Q: What are the two sequences?

A: The target is an Actinomycetota lipocalin-like domain-containing protein, possibly just one domain of it: MAIPPELLLGRWLHAHEEDTQDEMVFRPAAGKFPPARGRRGLDLKPDGSYAELRPGRDDRPEERAGRWTVEADDWLVVETESGASRRAMRIVAADGDAIVVRKPERE

The starting binder is a nanobody: QVQLQESGGGLVQPGGSLRLSCAASGDVSNIYKAGWYRQSPGKQRELVATINSDGLTIHVYSVKGRFTISRENAKNAWYLQMNSLKPEDTGVYYCHARTRSRAESWGQGTQVTVSS

Here is the predicted structure of the unmutated complex.
């Protein structure tokens, strides 16, 4: 079943407290999170541009630009603008309140 | 340790409803996220729905609008109300808990079969 792309749009922060062995959970950046600083995140824009959100050294988030697409109905593919990495993450769930992806490798 | 036990599975016709229950015991105060997963024969176990300690829910797209997870903290239990069941919902349903310390526990599974 194809996930509507509009459910992926926006700014998402990693809600690592909700992760499982095999899954990562992201929640809207505007929402409330348990106390933590420097969360990683994803900013997925309608034009296919992407920003990876990372903790900065001075408490300011850093962004790495790139592109995103959905392949094969349920694979979120991101590529940094530098071309240094291309990652594919299987979308397990997206419901407007969360994005869940399968971890790229077991931890 | 958290111990989990499912109940409420069974055989139902397409369009029917079932309510699964998960009872938790042991170190239940440490549970941060509760959920349901399912596994069809020959497939990997997949997420169905979760609810965290703040009451925030996640439902996979294929069950959104048909399934509802809920949690009853006073009983250390959570539930999956499954409506408008389809044959593709057939599988073994497992309840799942994740603690704040990242430990995970699984139930033994309850069979749900949707067939004419």
């Amino acid at each position: 079943m194809a996930i509507p792309p509009e459910l992926l749009l926006g700014r998402w922060l990693h809600a690592h407290e909700e992760d499982t062995q095999d899954e990562m959970v992201f929640r809207p950046a505007a929402g409330k999170f348990p106390p933590a600083r420097g969360r990683r995140g994803l900013d997925l824009k309608p034009d296919g541009s992407y920003a990876e959100l990372r903790p900065g050294r001075d408490d300011r988030p850093e962004e790495r630009a790139g592109r995103w697409t959905v392949e094969a109905d349920d694979w979120l593919v991101v590529e940094t603008e530098s071309g240094a990495s291309r990652r594919a993450m299987r979308i397990v769930a997206a419901d407007g309140d969360a994005i869940v992806v399968r971890k790229p490798e077991r931890e | 340790q958290v111990q989990l036990q499912e109940s409420g599975g069974g055989l139902v016709q397409p369009g029917g409803s079932l309510r699964l229950s998960c009872a938790a015991s042991g170190d239940v105060s440490n549970i941060y996220k509760a959920g349901w997963y399912r596994q069809s024969p020959g497939k990997q176990r997949e997420l169905v729905a979760t609810i965290n300690s703040d009451g925030l829910t996640i439902h996979v797209y294929s069950v959104k609008g048909r399934f509802t997870i809920s949690r009853e903290n006073a009983k250390n239990a959570w539930y999956l109300q499954m409506n408008s069941l389809k044959p593709e919902d057939t599988g073994v349903y497992y309840c799942h808990a994740r603690t704040r310390s990242r430990a995970e526990s699984w139930g033994q599974g309850t069979q749900v079969t949707v067939s004419s």

Q: Where do they meet?

A: All structures and binding effects here are computed, and none is measured. Numbering is sequential along each chain, with no antibody scheme. The nanobody's CDR1 and CDR3 meet an acidic helix and loop on the target, from Glu17 to Gln21. CDR2 covers the target's Arg27, Ala98 and Val100, while the framework reaches its Glu23, Val92 and N-terminus. This design is the first incumbent, the running best on which each mutant is built and against which it is compared.

Q: What does Y32P/I58L do, in CDR1 and CDR2?

A: It is predicted to impair binding severely. The binder's Tyr32 rests against target Glu17, and its Ile58 against target Arg27, Ala98 and Val100. Proline removes the aromatic ring and constrains the backbone, while leucine moves a branch point. The mutant has no reliable pose, and either substitution could be responsible.

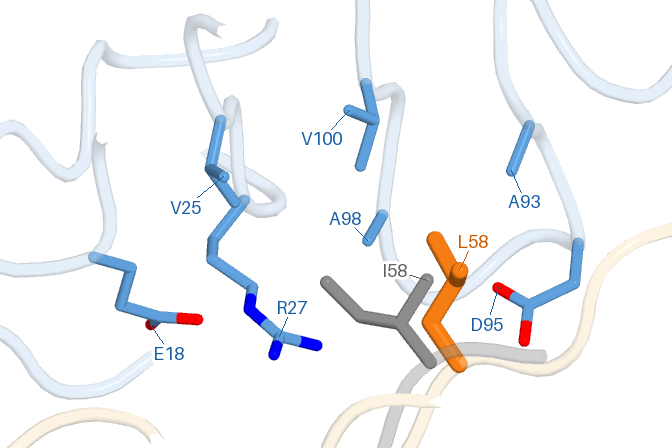
I58L near target Arg27, Ala98 and Val100, with the old side chain gray, the new one orange and target residues blue. In every panel, a dashed line is a polar contact in that particular model; the text goes by what most predictions agree on, which may be fewer bonds.

Q: And Y32H?

A: It is predicted to be very damaging, leaving no dependable pose. Histidine is smaller and more polar than tyrosine, so it may cover target Glu17 less well.

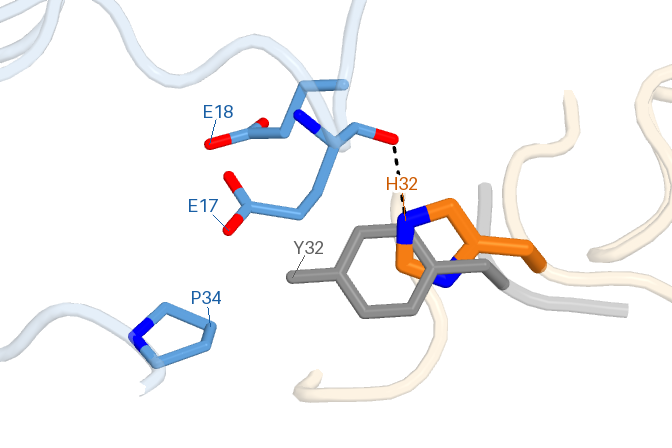
Y32H with target Glu17, Glu18 and Pro34.

Q: How does N52G/I58F fare, both in CDR2?

A: It is predicted to bind far worse. Glycine removes the side chain that binder Asn52 lays against target Glu18, and phenylalanine adds bulk at 58. With the pose uncertain, their effects cannot be separated here.

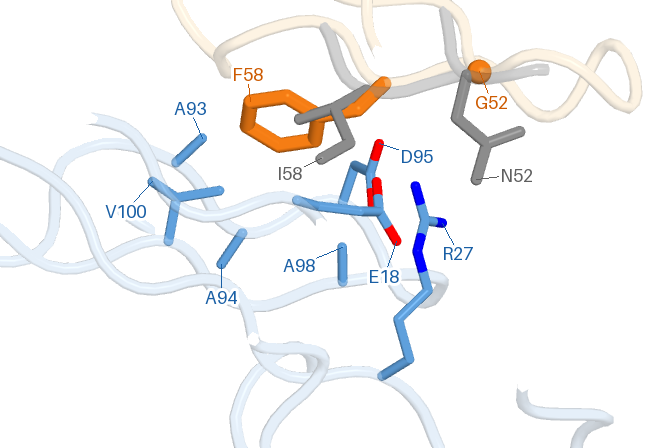
N52G/I58F laid onto the incumbent's pose, with target Glu18, Arg27 and Val100.

Q: What about R100F in CDR3?

A: It is predicted to impair binding greatly, and no convincing pose emerges. The binder's Arg100 has no stable target contact, so contacts do not explain this. Losing positive charge near an acidic surface is one possibility.

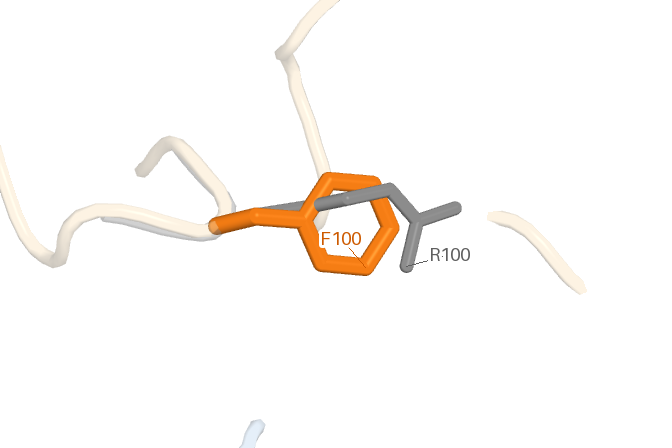
R100F, with no target residue close enough to draw.

Q: What happens with L56P/I58A in CDR2?

A: The pair is predicted to be highly damaging, with no settled pose. The binder's Leu56 and Ile58 both lean on target Arg27. Shrinking them probably strips away nonpolar contact, and proline may also distort the loop.

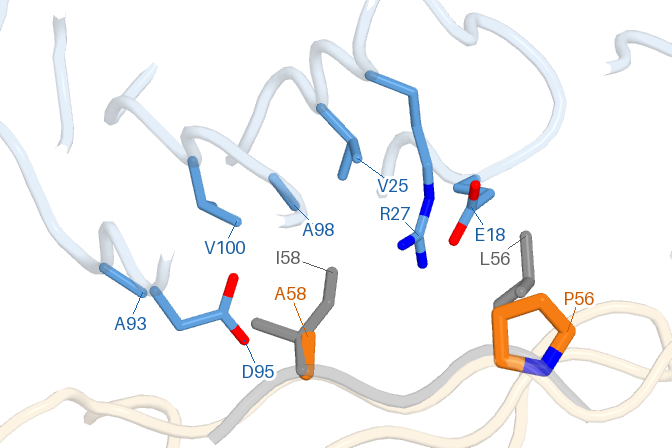
L56P/I58A laid onto the incumbent's pose, with target Arg27, Ala98 and Val100.

Q: And I58F alone?

A: It is predicted to bind much worse, so this substitution suffices to lose the pose without N52G. A broad, flat ring presumably fits poorly where isoleucine meets target Arg27, Ala98 and Val100.

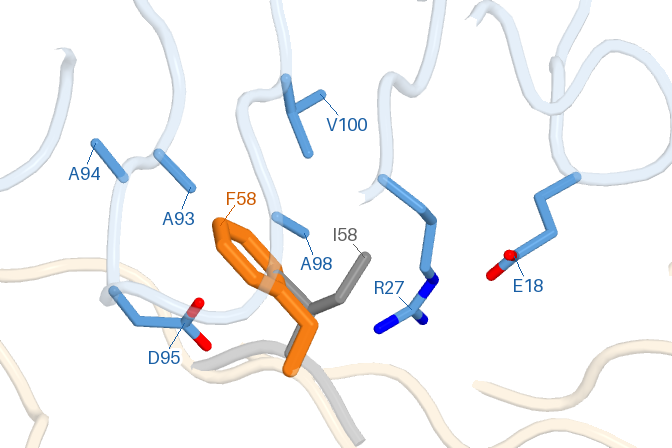
I58F laid onto the incumbent's pose, with target Arg27, Ala98 and Val100.

Q: What about I58W/R102H, in CDR2 and CDR3?

A: It is predicted to impair binding heavily, and the pose is unresolved. Tryptophan may crowd the same patch as phenylalanine. The binder's Arg102 has no lasting contact to lose, though histidine removes most of its charge and could contribute.

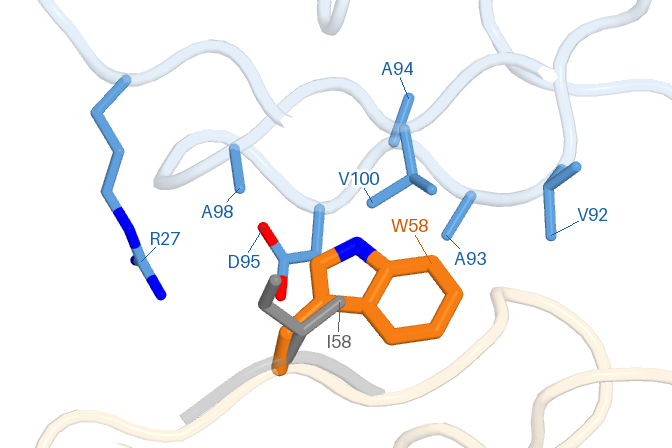
I58W laid onto the incumbent's pose, with target Arg27, Val92 and Val100.

Q: How does T57Y/R102N do, in the same loops?

A: It is predicted to be very damaging, with no trustworthy pose. Binder Thr57 only grazes target Arg27 and Asp95, and Arg102 holds nothing steadily, so contacts explain little. Added bulk at 57 or lost charge at 102 might matter.

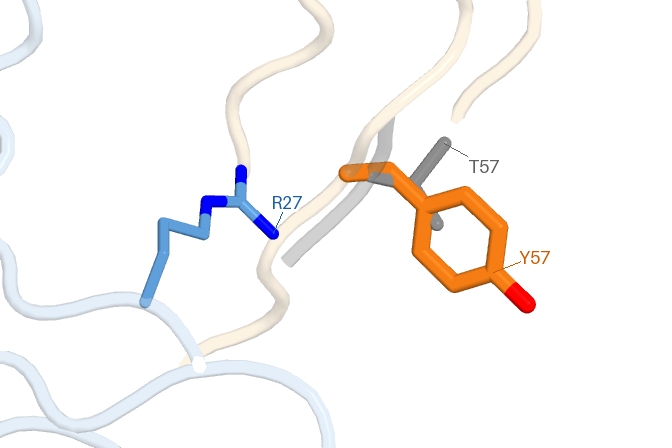
T57Y beside target Arg27.

Q: And L56R/R102K?

A: It is predicted to improve binding and becomes the incumbent. Binder Arg56 replaces leucine's packing on target Arg27 with a nearby like charge, normally unfavorable, while binder Lys102 just brushes target His16. These contacts do not account for the gain. Extra positive charge may suit the acidic site, but neither substitution is tested alone.

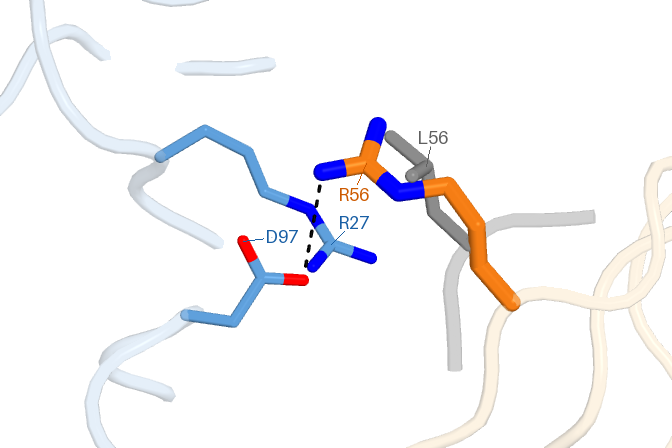
L56R with target Arg27 and Asp97.

Q: What does R98I/E104S do in CDR3?

A: It is predicted to bind far worse. Binder Arg98 hydrogen-bonds to the backbone of target Glu17 and Asp19, whereas isoleucine only lies against target Thr20. Binder Glu104 packs against that threonine and hydrogen-bonds to the backbone of target Gln21, while the shorter serine keeps no steady contact. Either loss, or both, could loosen CDR3.

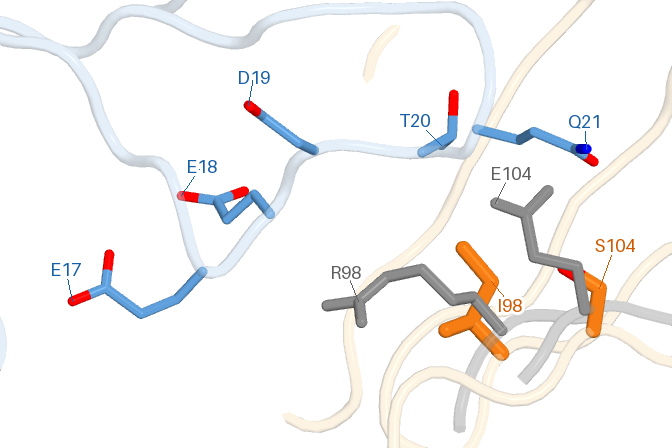
R98I/E104S with target Glu17, Asp19, Thr20 and Gln21.

Q: What about Y32F/R56F?

A: It is predicted to impair binding sharply, leaving the pose in doubt. Binder Tyr32, now against target Glu18, loses its hydroxyl, and position 56 loses its charge. Removing the like charge beside target Arg27 does not rescue this pair, though neither substitution can be singled out.

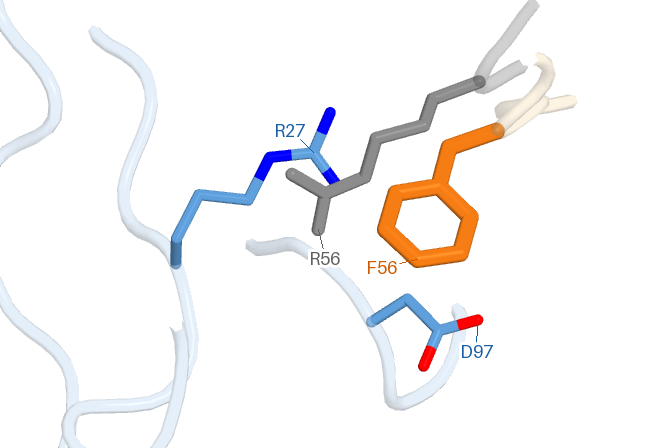
R56F with target Arg27 and Asp97.

Q: And R98L?

A: It is predicted to be advantageous and is carried forward in the new incumbent. Binder Leu98 gives up arginine's hydrogen bonds to the backbone of target Glu17 and Asp19, and rests against target Glu18. Meanwhile binder Lys102 gains hydrogen bonds to the backbone of target His16 and Asp19. A plausible reading is that leucine adds packing while clearing the way for that lysine.

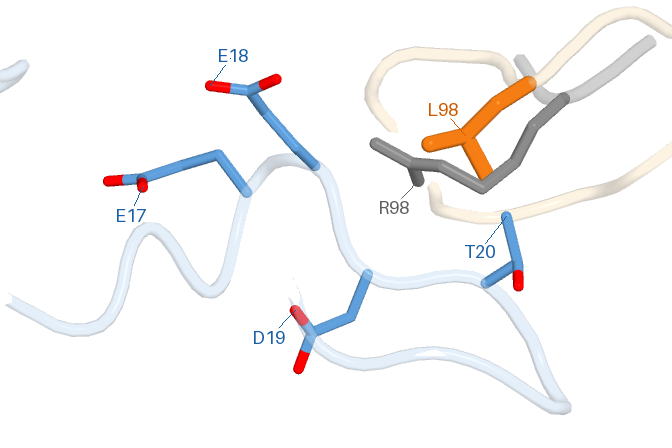
R98L with target Glu17, Glu18, Asp19 and Thr20.

Q: How does I58R/H96N fare, in CDR2 and CDR3?

A: It is predicted to bind much worse, with no credible pose. Arginine brings a charge to the largely nonpolar patch beside target Arg27, a likely mismatch. Binder His96 only skims target Thr20, but its replacement may also count.

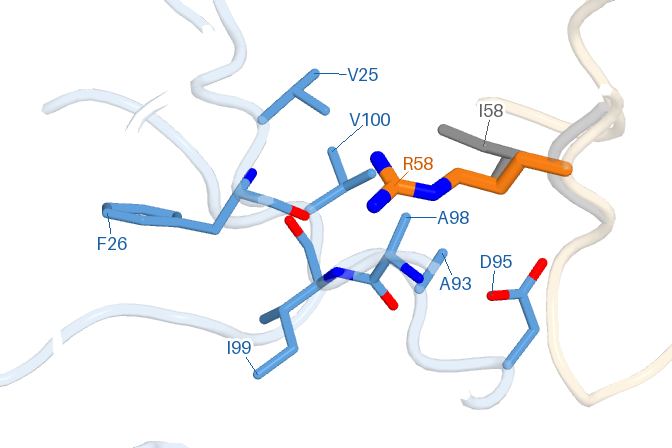
I58R laid onto the incumbent's pose, with target Asp95, Ala98 and Val100.

Q: What happens with R56Y/E104Q?

A: It is predicted to be severely damaging, and the pose becomes uncertain. In this incumbent, binder Arg56 remains near target Arg27 but also forms a salt bridge with target Glu18, which tyrosine cannot make. Glutamine also neutralizes binder Glu104, the partner of target Thr20 and Gln21, so the cause is ambiguous.

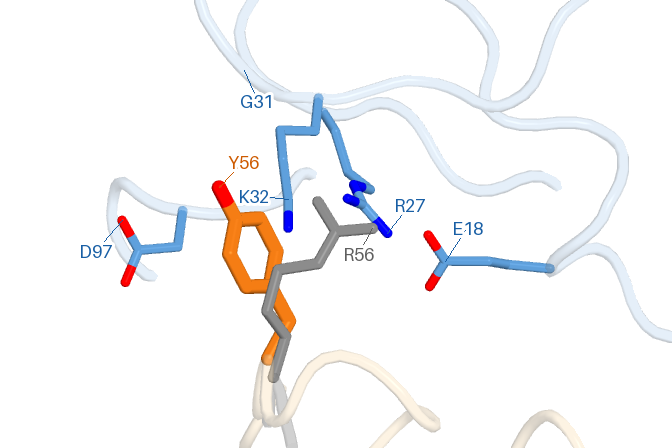
R56Y with target Glu18, Arg27 and Asp97.

Q: And I58S/L98R?

A: It is predicted to impair binding greatly, without a reliable pose. Small, polar serine probably cannot fill isoleucine's place against target Ala98 and Val100. Arginine at binder position 98 is compatible with a pose in earlier designs, which casts suspicion on serine, although it also displaces the leucine against target Glu18.

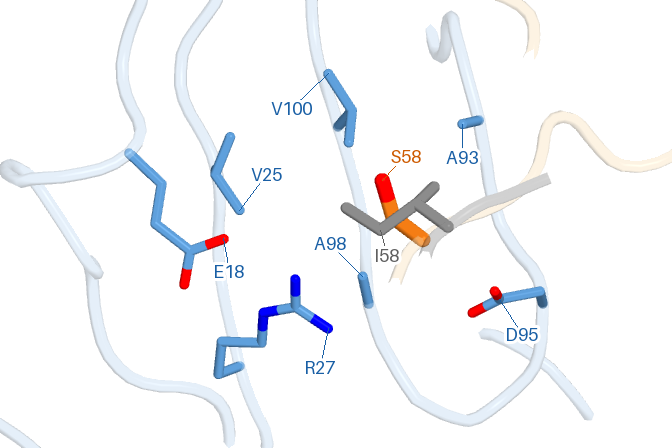
I58S with target Arg27, Ala98 and Val100.

Q: What about L98E?

A: It is predicted to bind far worse, with no clear pose. Glutamate puts a negative charge where leucine touches target Glu18, so repulsion from the acidic stretch is the likely reason.

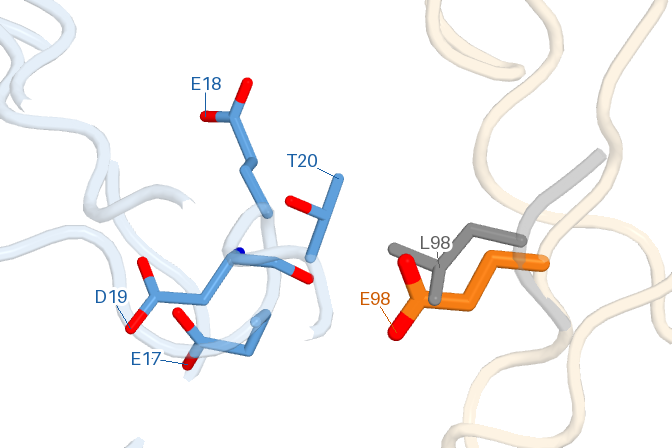
L98E with target Glu17, Glu18 and Asp19.

Q: And L98K?

A: It is predicted to bind worse. Binder Lys98 trades leucine's contact with target Glu18 for packing on target Asp19 and hydrogen bonds to the backbone of Glu17 and Asp19, much as arginine does. Binder Lys102 loses its bonds to target His16 and Asp19, suggesting that the two lysines compete for this stretch of backbone.

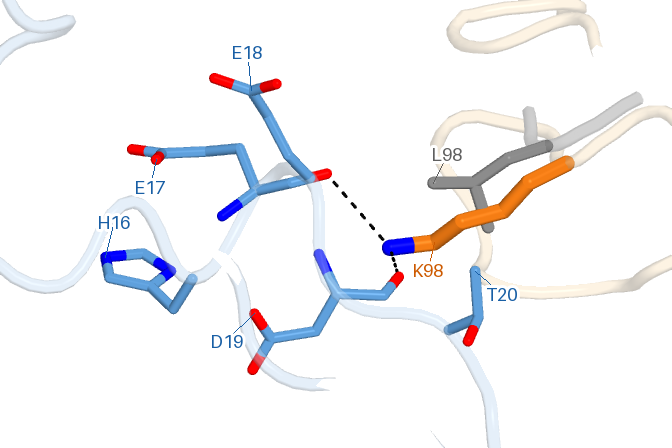
L98K with target His16, Glu17, Glu18 and Asp19.

Q: Which design is best overall?

A: The incumbent carrying L56R/R98L/R102K is predicted to bind far better than the start, with a confidently modelled interface. Its sequence is: QVQLQESGGGLVQPGGSLRLSCAASGDVSNIYKAGWYRQSPGKQRELVATINSDGRTIHVYSVKGRFTISRENAKNAWYLQMNSLKPEDTGVYYCHALTRSKAESWGQGTQVTVSS

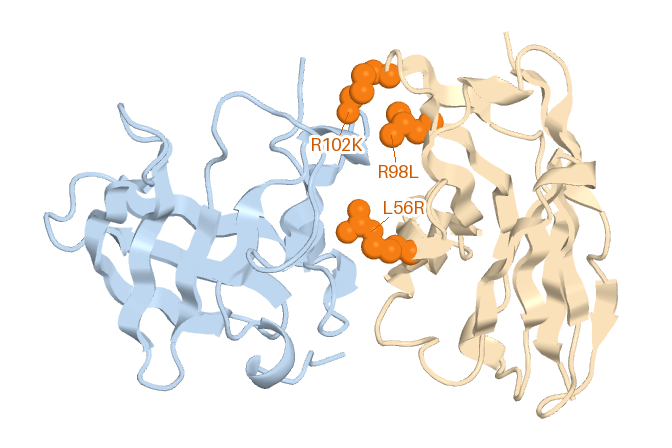
The final complex, target pale blue and binder pale orange, with side chains that differ from the start as orange spheres.

Q: What does this target want from a binder?

A: The predictions favor surrounding target Glu18 with the binder's Tyr32, Lys33, Asn52, Arg56 and Leu98, which combine packing, hydrogen bonds and a salt bridge. In CDR3, they favor leucine at 98, apparently leaving the backbone of target His16 and Asp19 to binder Lys102, and the retention of binder Glu104 against target Thr20 and Gln21.

The patch of target Arg27, Ala98 and Val100 appears to need a medium-sized, branched, nonpolar side chain. Every mutant replacing binder Ile58 fares badly, though only phenylalanine is tested alone. In the framework, binder Tyr37 bonds to target Glu23, Leu47 meets target Val92, and Tyr61 covers target Met1, Pro4 and Leu7, but none of these is varied.

The predictions disfavor charge at binder position 98, especially negative charge, along with histidine at 32 and phenylalanine at 58. They also disfavor swapping binder Arg100 for phenylalanine, a reminder that a residue without steady contacts is not necessarily free to change.